Antibody contacts with the molybdopterin synthase sulfur carrier subunit

The most distinctive residue of this site was the last in the chain, a glycine that offered a binder only backbone atoms. It ended the tail of the target, the molybdopterin synthase sulfur carrier subunit of jawed vertebrates.

Target sequence: MCGSVVFFFSRPRSPDRRLFPAQVSVLYFARSAELAGLRCETLSVPRQITSLQLWEEIVKIHPRLAVIRDQVVFAVQQEYVLLGDQLLVLQPGDEVAIIPPISGG

Starting antibody Fv: VH: EVQLVESGGALVQPGRSLRLSCAASGFTPGLSAEHWVRQAPGKGLEWVSGIQEIWNKIGYADSVKGRFTISRDNAKNSLYLQVNSLRAEDTALYYCVKRVFKPDIKTLEIKITDYWGQGTLVTVSS VL: DIVMTQFPLSLPVTPGEPASISCRSSQSLLYDGVDDALDWYLQKPGQSPQLLIYLASNRASGVPDRFSGSGSGTDFTLKISRVEAEDVGVYYCMQSDKNNTFGQGTRLEIK

Structure prediction before any mutation:
Amino acid sequence: MCGSVVFFFSRPRSPDRRLFPAQVSVLYFARSAELAGLRCETLSVPRQITSLQLWEEIVKIHPRLAVIRDQVVFAVQQEYVLLGDQLLVLQPGDEVAIIPPISGG
Amino acid sequence: EVQLVESGGALVQPGRSLRLSCAASGFTPGLSAEHWVRQAPGKGLEWVSGIQEIWNKIGYADSVKGRFTISRDNAKNSLYLQVNSLRAEDTALYYCVKRVFKPDIKTLEIKITDYWGQGTLVTVSS
Amino acid sequence: DIVMTQFPLSLPVTPGEPASISCRSSQSLLYDGVDDALDWYLQKPGQSPQLLIYLASNRASGVPDRFSGSGSGTDFTLKISRVEAEDVGVYYCMQSDKNNTFGQGTRLEIK
Repeated sequence: MCGSVVFFFSRPRSPDRRLFPAQVSVLYFARSAELAGLRCETLSVPRQITSLQLWEEIVKIHPRLAVIRDQVVFAVQQEYVLLGDQLLVLQPGDEVAIIPPISGG
Repeated sequence: EVQLVESGGALVQPGRSLRLSCAASGFTPGLSAEHWVRQAPGKGLEWVSGIQEIWNKIGYADSVKGRFTISRDNAKNSLYLQVNSLRAEDTALYYCVKRVFKPDIKTLEIKITDYWGQGTLVTVSS
Repeated sequence: DIVMTQFPLSLPVTPGEPASISCRSSQSLLYDGVDDALDWYLQKPGQSPQLLIYLASNRASGVPDRFSGSGSGTDFTLKISRVEAEDVGVYYCMQSDKNNTFGQGTRLEIK
């Protein structure tokens, strides 16, 4: 499914295991795959991060995604999450689906 | 299983109002859009109004703007259509429609399933 | 509202033969440069409508592979490779790009 590894955050040292980044799979659905230029990738992200902060890090990598910001939904840990201050507690191997605005609704 | 049941249709005089209801059961929370679609006797389908569940984004057909109001009651899992200033051309069977969007992890595409009720009849007769 | 025009309005077909229904929109339905926001429905006699095709070319769950959708922009086609008796009914296209608008319908009947 996901064929590439992208280390999003570098760490100079490992002071506390709970602060180590998690490698998560980011899955781009429909329009978001076209905007990102790929269907999936692995990112290294903080284990504790808000949904808006995670989005902002993804847009730094894929600037074209910015056009869908106000309407995008994350699917993570079997929940749908709007962008905002909701804190995500990510585990290694978690999948984060980027679901763009849906026409036909 | 999943079910949509419309109610509130009646025979009324022009200029009057009705409130149409659609009770949904058996659906899991998720990405969906809900719509009212009407069909006049012997005629084709006409979209009337829609609301997206998560975003609460609302739309109306030009023919009903200013007269019809769509709303939801999440606690009752119900969709409503307030139909005001009714005209003869509003005579129709009014369907409740729920469009469910399901991400498919294998294809990374969003699959769509529609559920339709059996409709509630509104007759506007002078 | 976007206007949707179907052709033909009536389509008598011999069982086992192909059928083709056209749909034209008053403006492009290409959503964000990727997907065409065009759906096809079938309303069988005495039933509520059922979704056949979404986003121009995707078959809905349970829809036989003899149904296919194609086209982009403003011109769309629904094809039935071999019509069966159960395919009788009225076919509608619907745009879902800006609000929703149905076409007038195409009545498919067995000769």

All structures, and the effect of each sequence change, were computed rather than measured. Binder residues are marked HC (heavy chain) or LC (light chain) and numbered sequentially along each chain; unmarked residues belong to the target.

Initially, the HC covered the nonpolar side chains of L27, F29, V73, Y80, I99 and I102, the LC reached the helical residues R31 and E34, and both chains met the tail, S103 to G105. Each mutant was made from, and compared with, the best design so far, called the baseline.

1. Modeling suggested that, upon HC L31W and HC L108D, the binder lost much of its affinity. HC L31 in CDR-H1 had rested against Y80 and I99, and HC L108 in CDR-H3 against L27, F29 and R39. The mutant could not be placed reliably, so crowding by tryptophan and burial of aspartate's charge remained conjectures. The baseline stood.

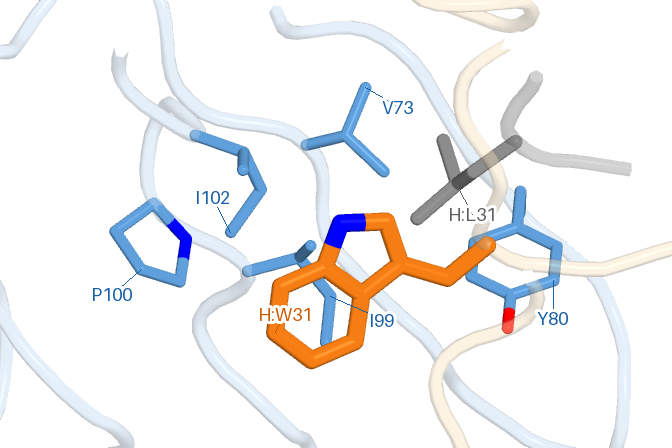
HC L31W is shown near target Y80 and I99, with the old side chain gray, the new one orange and target residues blue. Here and below, any dashes link polar atoms that lie close in one sampled model; the text counts only contacts that most of the models share.

2. In the variant with HC L31S and HC R99L, predicted recognition of the target was far poorer. Serine offered little to cover Y80 and I99, and a leucine side chain in CDR-H3 could not replace the hydrogen bond from HC R99 to the G104 backbone. Either loss might have mattered, but no dependable structure emerged. Both changes were discarded.

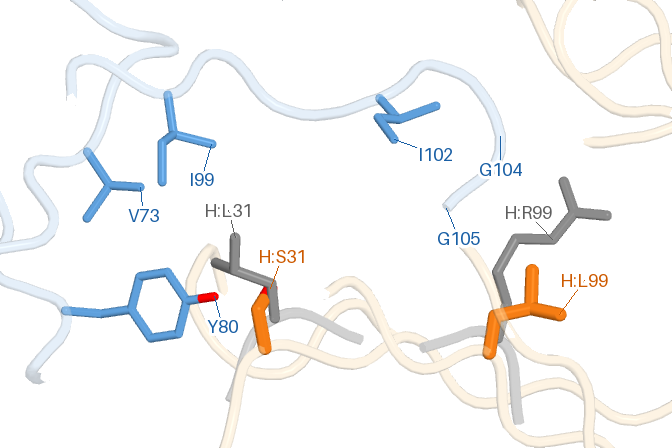
HC L31S and HC R99L are shown with target Y80, I99, G104 and G105.

3. Owing to HC D104F and LC S96I, the modeled complex weakened greatly. HC D104 had only grazed F29, whereas LC S96 in CDR-L3 had nestled against G104 and hydrogen-bonded to its backbone. Branched isoleucine, which lacks a hydroxyl, may have prevented that close approach, although the mutant's placement was too uncertain to tell. Neither change was kept.

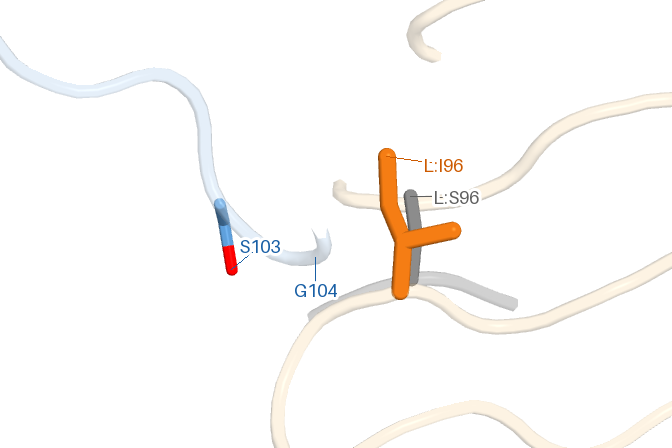
LC S96I is shown beside target S103 and G104.

4. For predicted binding, the pairing of HC K57Y with HC E109F was harmful. HC position 57 lost its light touch on Q71, while HC position 109 stayed at the fringe of F29 and R39. HC W55 moved from V73 to P100. Removing a negative charge near R39 may have been costly, and neither new ring found close packing. The baseline was retained.

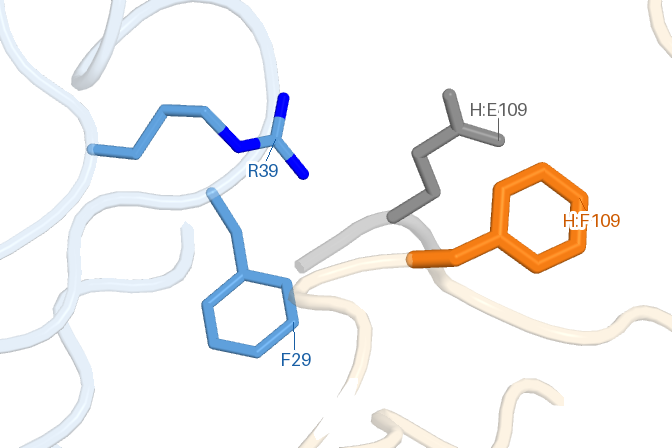
HC E109F is shown with target F29 and R39.

5. Modeling suggested that, upon HC I105D and LC D32N, the binder gained affinity. HC position 105 gave up its packing against M1 and L27. In CDR-L1, the new asparagine left R31 to lie against P101 and hydrogen-bond to Q71, which LC Y31 now also bonded. The G104 backbone gained a bond from HC H35 but lost bonds to HC R99 and the LC S96 backbone. The new polar contacts plausibly outweighed the losses, and both changes entered the baseline.

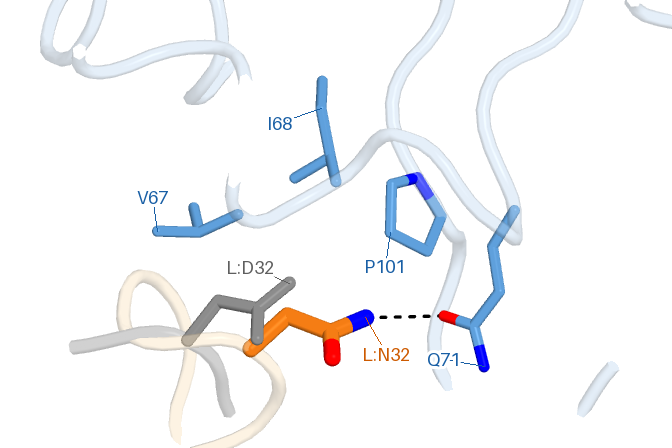
LC D32N is shown near target Q71 and P101, with the old binder laid onto the new pose.

6. In the variant with HC D104F and LC D35E, predicted recognition was much poorer. LC D35 had formed a salt bridge with R31, but glutamate, equally charged and one methylene longer, made no lasting contact. The bridge may have depended on side-chain length. However, the phenylalanine, which merely skimmed V5 and F29, had also appeared in mutant 3 and could have shared the blame. Both were dropped.

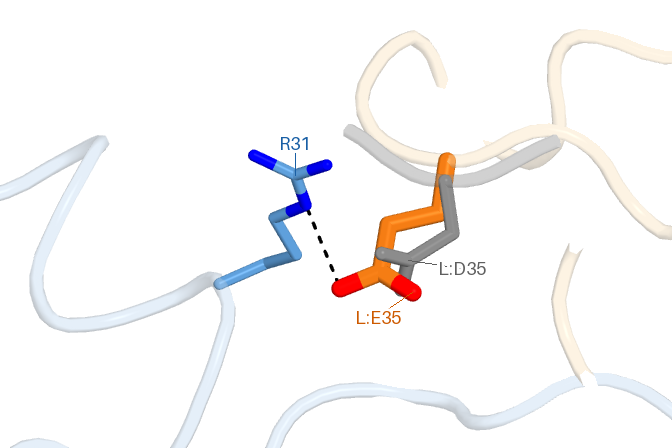
LC D35E is shown with target R31.

7. Owing to HC D105P and LC D97R, the modeled complex strengthened. LC position 97, previously without a steady partner, made a backbone-to-backbone hydrogen bond with G104. Proline touched the target only lightly, as aspartate had, but may have stiffened CDR-H3. The binder shifted, bringing HC P103 onto Y80 and I99 and HC W55 onto P101, while HC A33, HC H35 and HC R99 lost contacts with the terminal glycines. Both changes were carried forward.

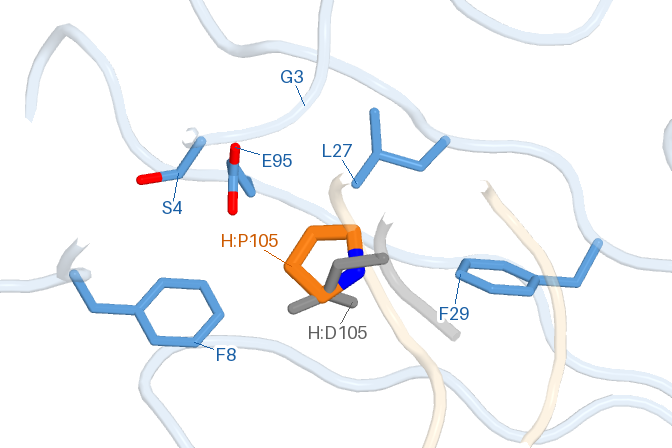
HC D105P is shown among target G3, S4, L27, F29 and E95.

8. For predicted binding, LC A37V together with LC L55F was beneficial. The old side chains had scarcely reached the target; now valine pressed against S103, and phenylalanine in CDR-L2 against I102. The larger nonpolar groups probably filled gaps beside the tail. HC Q52 also gained a hydrogen bond to the S103 backbone, HC L108 exchanged F29 for C40, and HC I112 left I102. This mutant became the baseline.

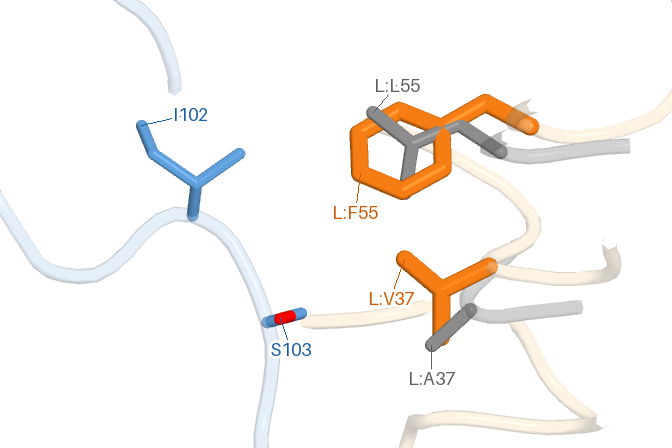
LC A37V and LC L55F are shown with target I102 and S103.

9. Modeling suggested that, upon HC L31D and LC N100R, the binder lost affinity. Aspartate stayed against Y80 but no longer covered I99. Arginine preserved the contact with G105 and added a hydrogen bond to its backbone, while HC Q52 lost its bond to S103. The added bond apparently did not repay these losses, and the pair was rejected.

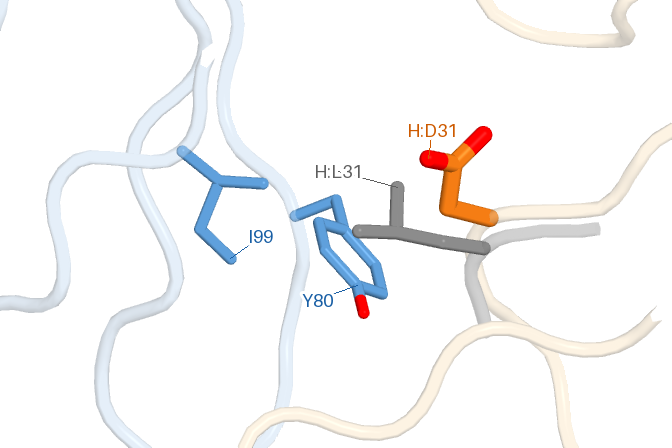
HC L31D is shown with target Y80 and I99.

10. In the variant with HC L31S and HC I110V, predicted recognition was poorer. Serine, like aspartate, kept Y80 and lost I99. Valine still met F29 and I102, though with less nonpolar surface, and LC N32 lost its backbone hydrogen bond with R31. Thinner packing was a likely cause, despite new contacts from HC W55 to I99 and HC Q52 to G105. The baseline was unchanged.

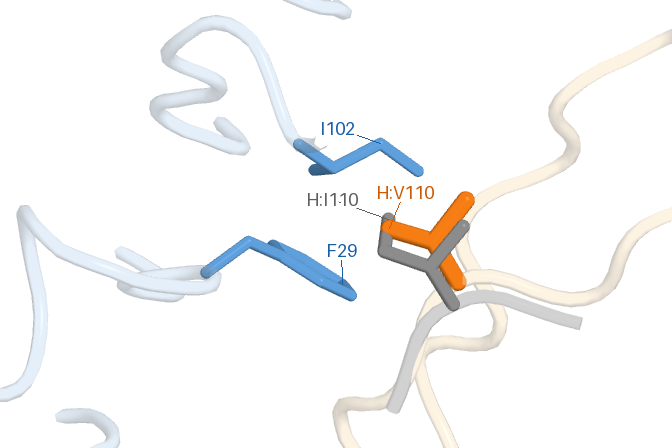
HC I110V is shown with target F29 and I102.

11. Owing to HC L31F and LC Y31N, the modeled complex weakened sharply. LC Y31 had lain along I102, S103 and G104 and hydrogen-bonded to the S103 backbone; asparagine bonded only to Q71. The phenylalanine kept Y80 but traded I99 for V73 and I102, while HC I54 lost V73 and HC W55 lost its bond to Q71. Uncovering the tail and disturbing CDR-H2 could both have contributed. Neither change was adopted.

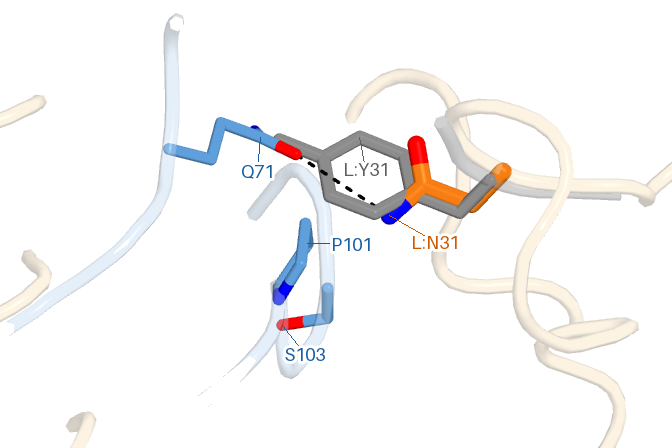
LC Y31N is shown near target Q71, P101 and S103, with the old binder laid onto the new pose.

12. For predicted binding, the combination of HC T107W and LC L55F's replacement, LC F55W, was harmful. HC position 107 gained a hydrogen bond with R39, but through backbone, which required no indole ring. LC W55 still lay against I102, yet LC V37 lost S103 and LC N32 lost its bond with R31. The larger ring may have displaced neighboring CDR-L1. The baseline stood.

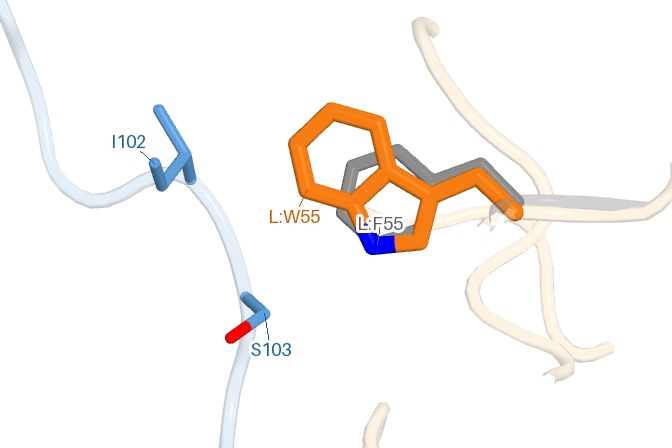
LC F55W is shown with target I102 and S103.

13. Modeling suggested that, upon HC L108E and LC R97L, the binder lost affinity. Glutamate kept the backbone hydrogen bond with R39 and added a salt bridge, but surrendered leucine's packing against L27 and C40. LC position 97 only brushed G104 before and after. The nonpolar contacts seemed worth more than the charge pair, although an effect of removing arginine could not be excluded. Both changes were set aside.

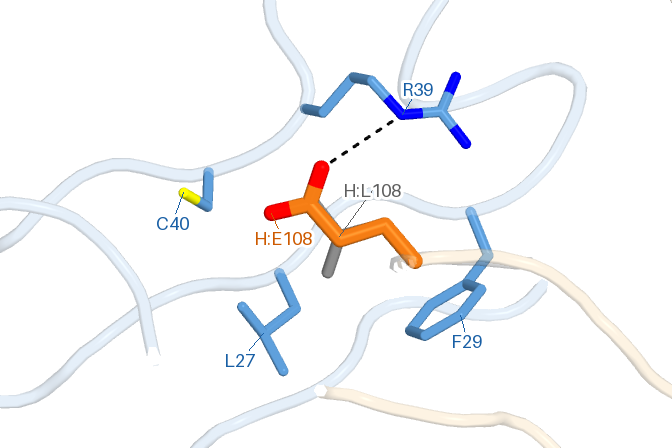
HC L108E is shown with target L27, F29, R39 and C40.

14. In the variant with HC P103I and LC N99R, predicted recognition was far poorer. Proline had contacted both F29 and I99, whereas isoleucine held only F29; LC position 99 remained marginal to G104 and G105. HC L108 lost its packing against R39 and C40, and HC W55 switched its hydrogen bond from Q71 to I99. The proline ring may therefore have helped to shape CDR-H3. Neither change was kept.

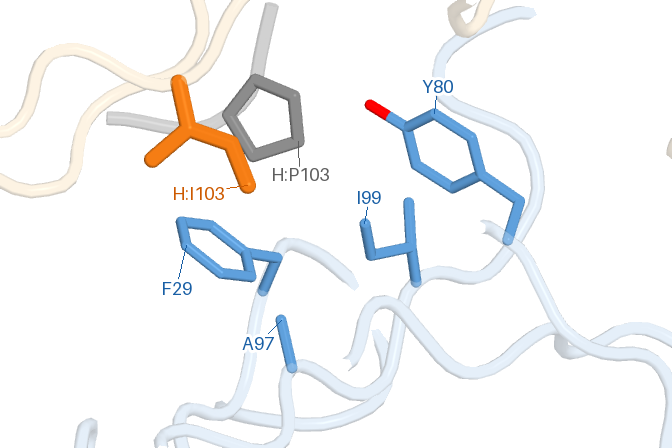
HC P103I is shown with target F29, Y80 and I99.

The best design overall was mutant 8, which was predicted to bind far better than the start and had a confidently modeled interface. It carried HC I105P, LC D32N, LC A37V, LC L55F and LC D97R.

Final design: VH: EVQLVESGGALVQPGRSLRLSCAASGFTPGLSAEHWVRQAPGKGLEWVSGIQEIWNKIGYADSVKGRFTISRDNAKNSLYLQVNSLRAEDTALYYCVKRVFKPDPKTLEIKITDYWGQGTLVTVSS VL: DIVMTQFPLSLPVTPGEPASISCRSSQSLLYNGVDDVLDWYLQKPGQSPQLLIYFASNRASGVPDRFSGSGSGTDFTLKISRVEAEDVGVYYCMQSRKNNTFGQGTRLEIK

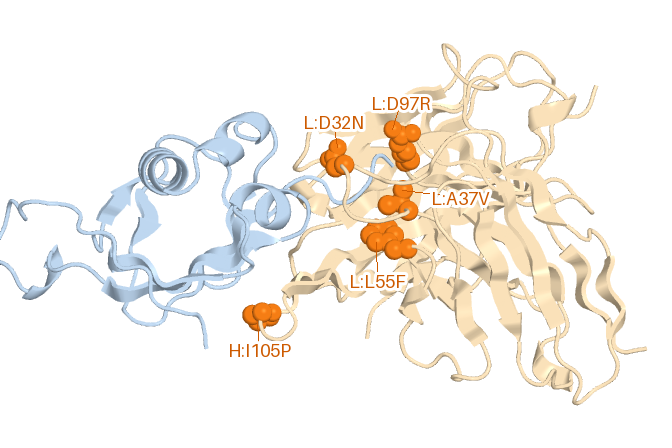
The final complex is shown with the target pale blue, the binder pale orange and side chains differing from the start as orange spheres.

Because changes came in pairs, preferences at single positions remained inferences. Over the target's nonpolar face, the predictions favored medium-sized hydrophobic residues: HC L31 against Y80 and I99, HC P103 against F29 and I99, HC L108 against L27 and C40, and HC I110 against F29 and I102. HC I54 and HC W55 covered the area around V73. Along I102 and the tail, they favored aromatic rings at LC Y31 and LC F55, a compact LC V37, and a small LC S96 pairing its backbone with the terminal glycines. The arginines R31 and R39 appeared to suit acidic partners, LC D35 and HC E109.

The predictions argued against charged, smaller or bulkier substitutes in the hydrophobic patch, large rings at the margins of CDR-H3, and giving up close packing to gain a hydrogen bond or salt bridge.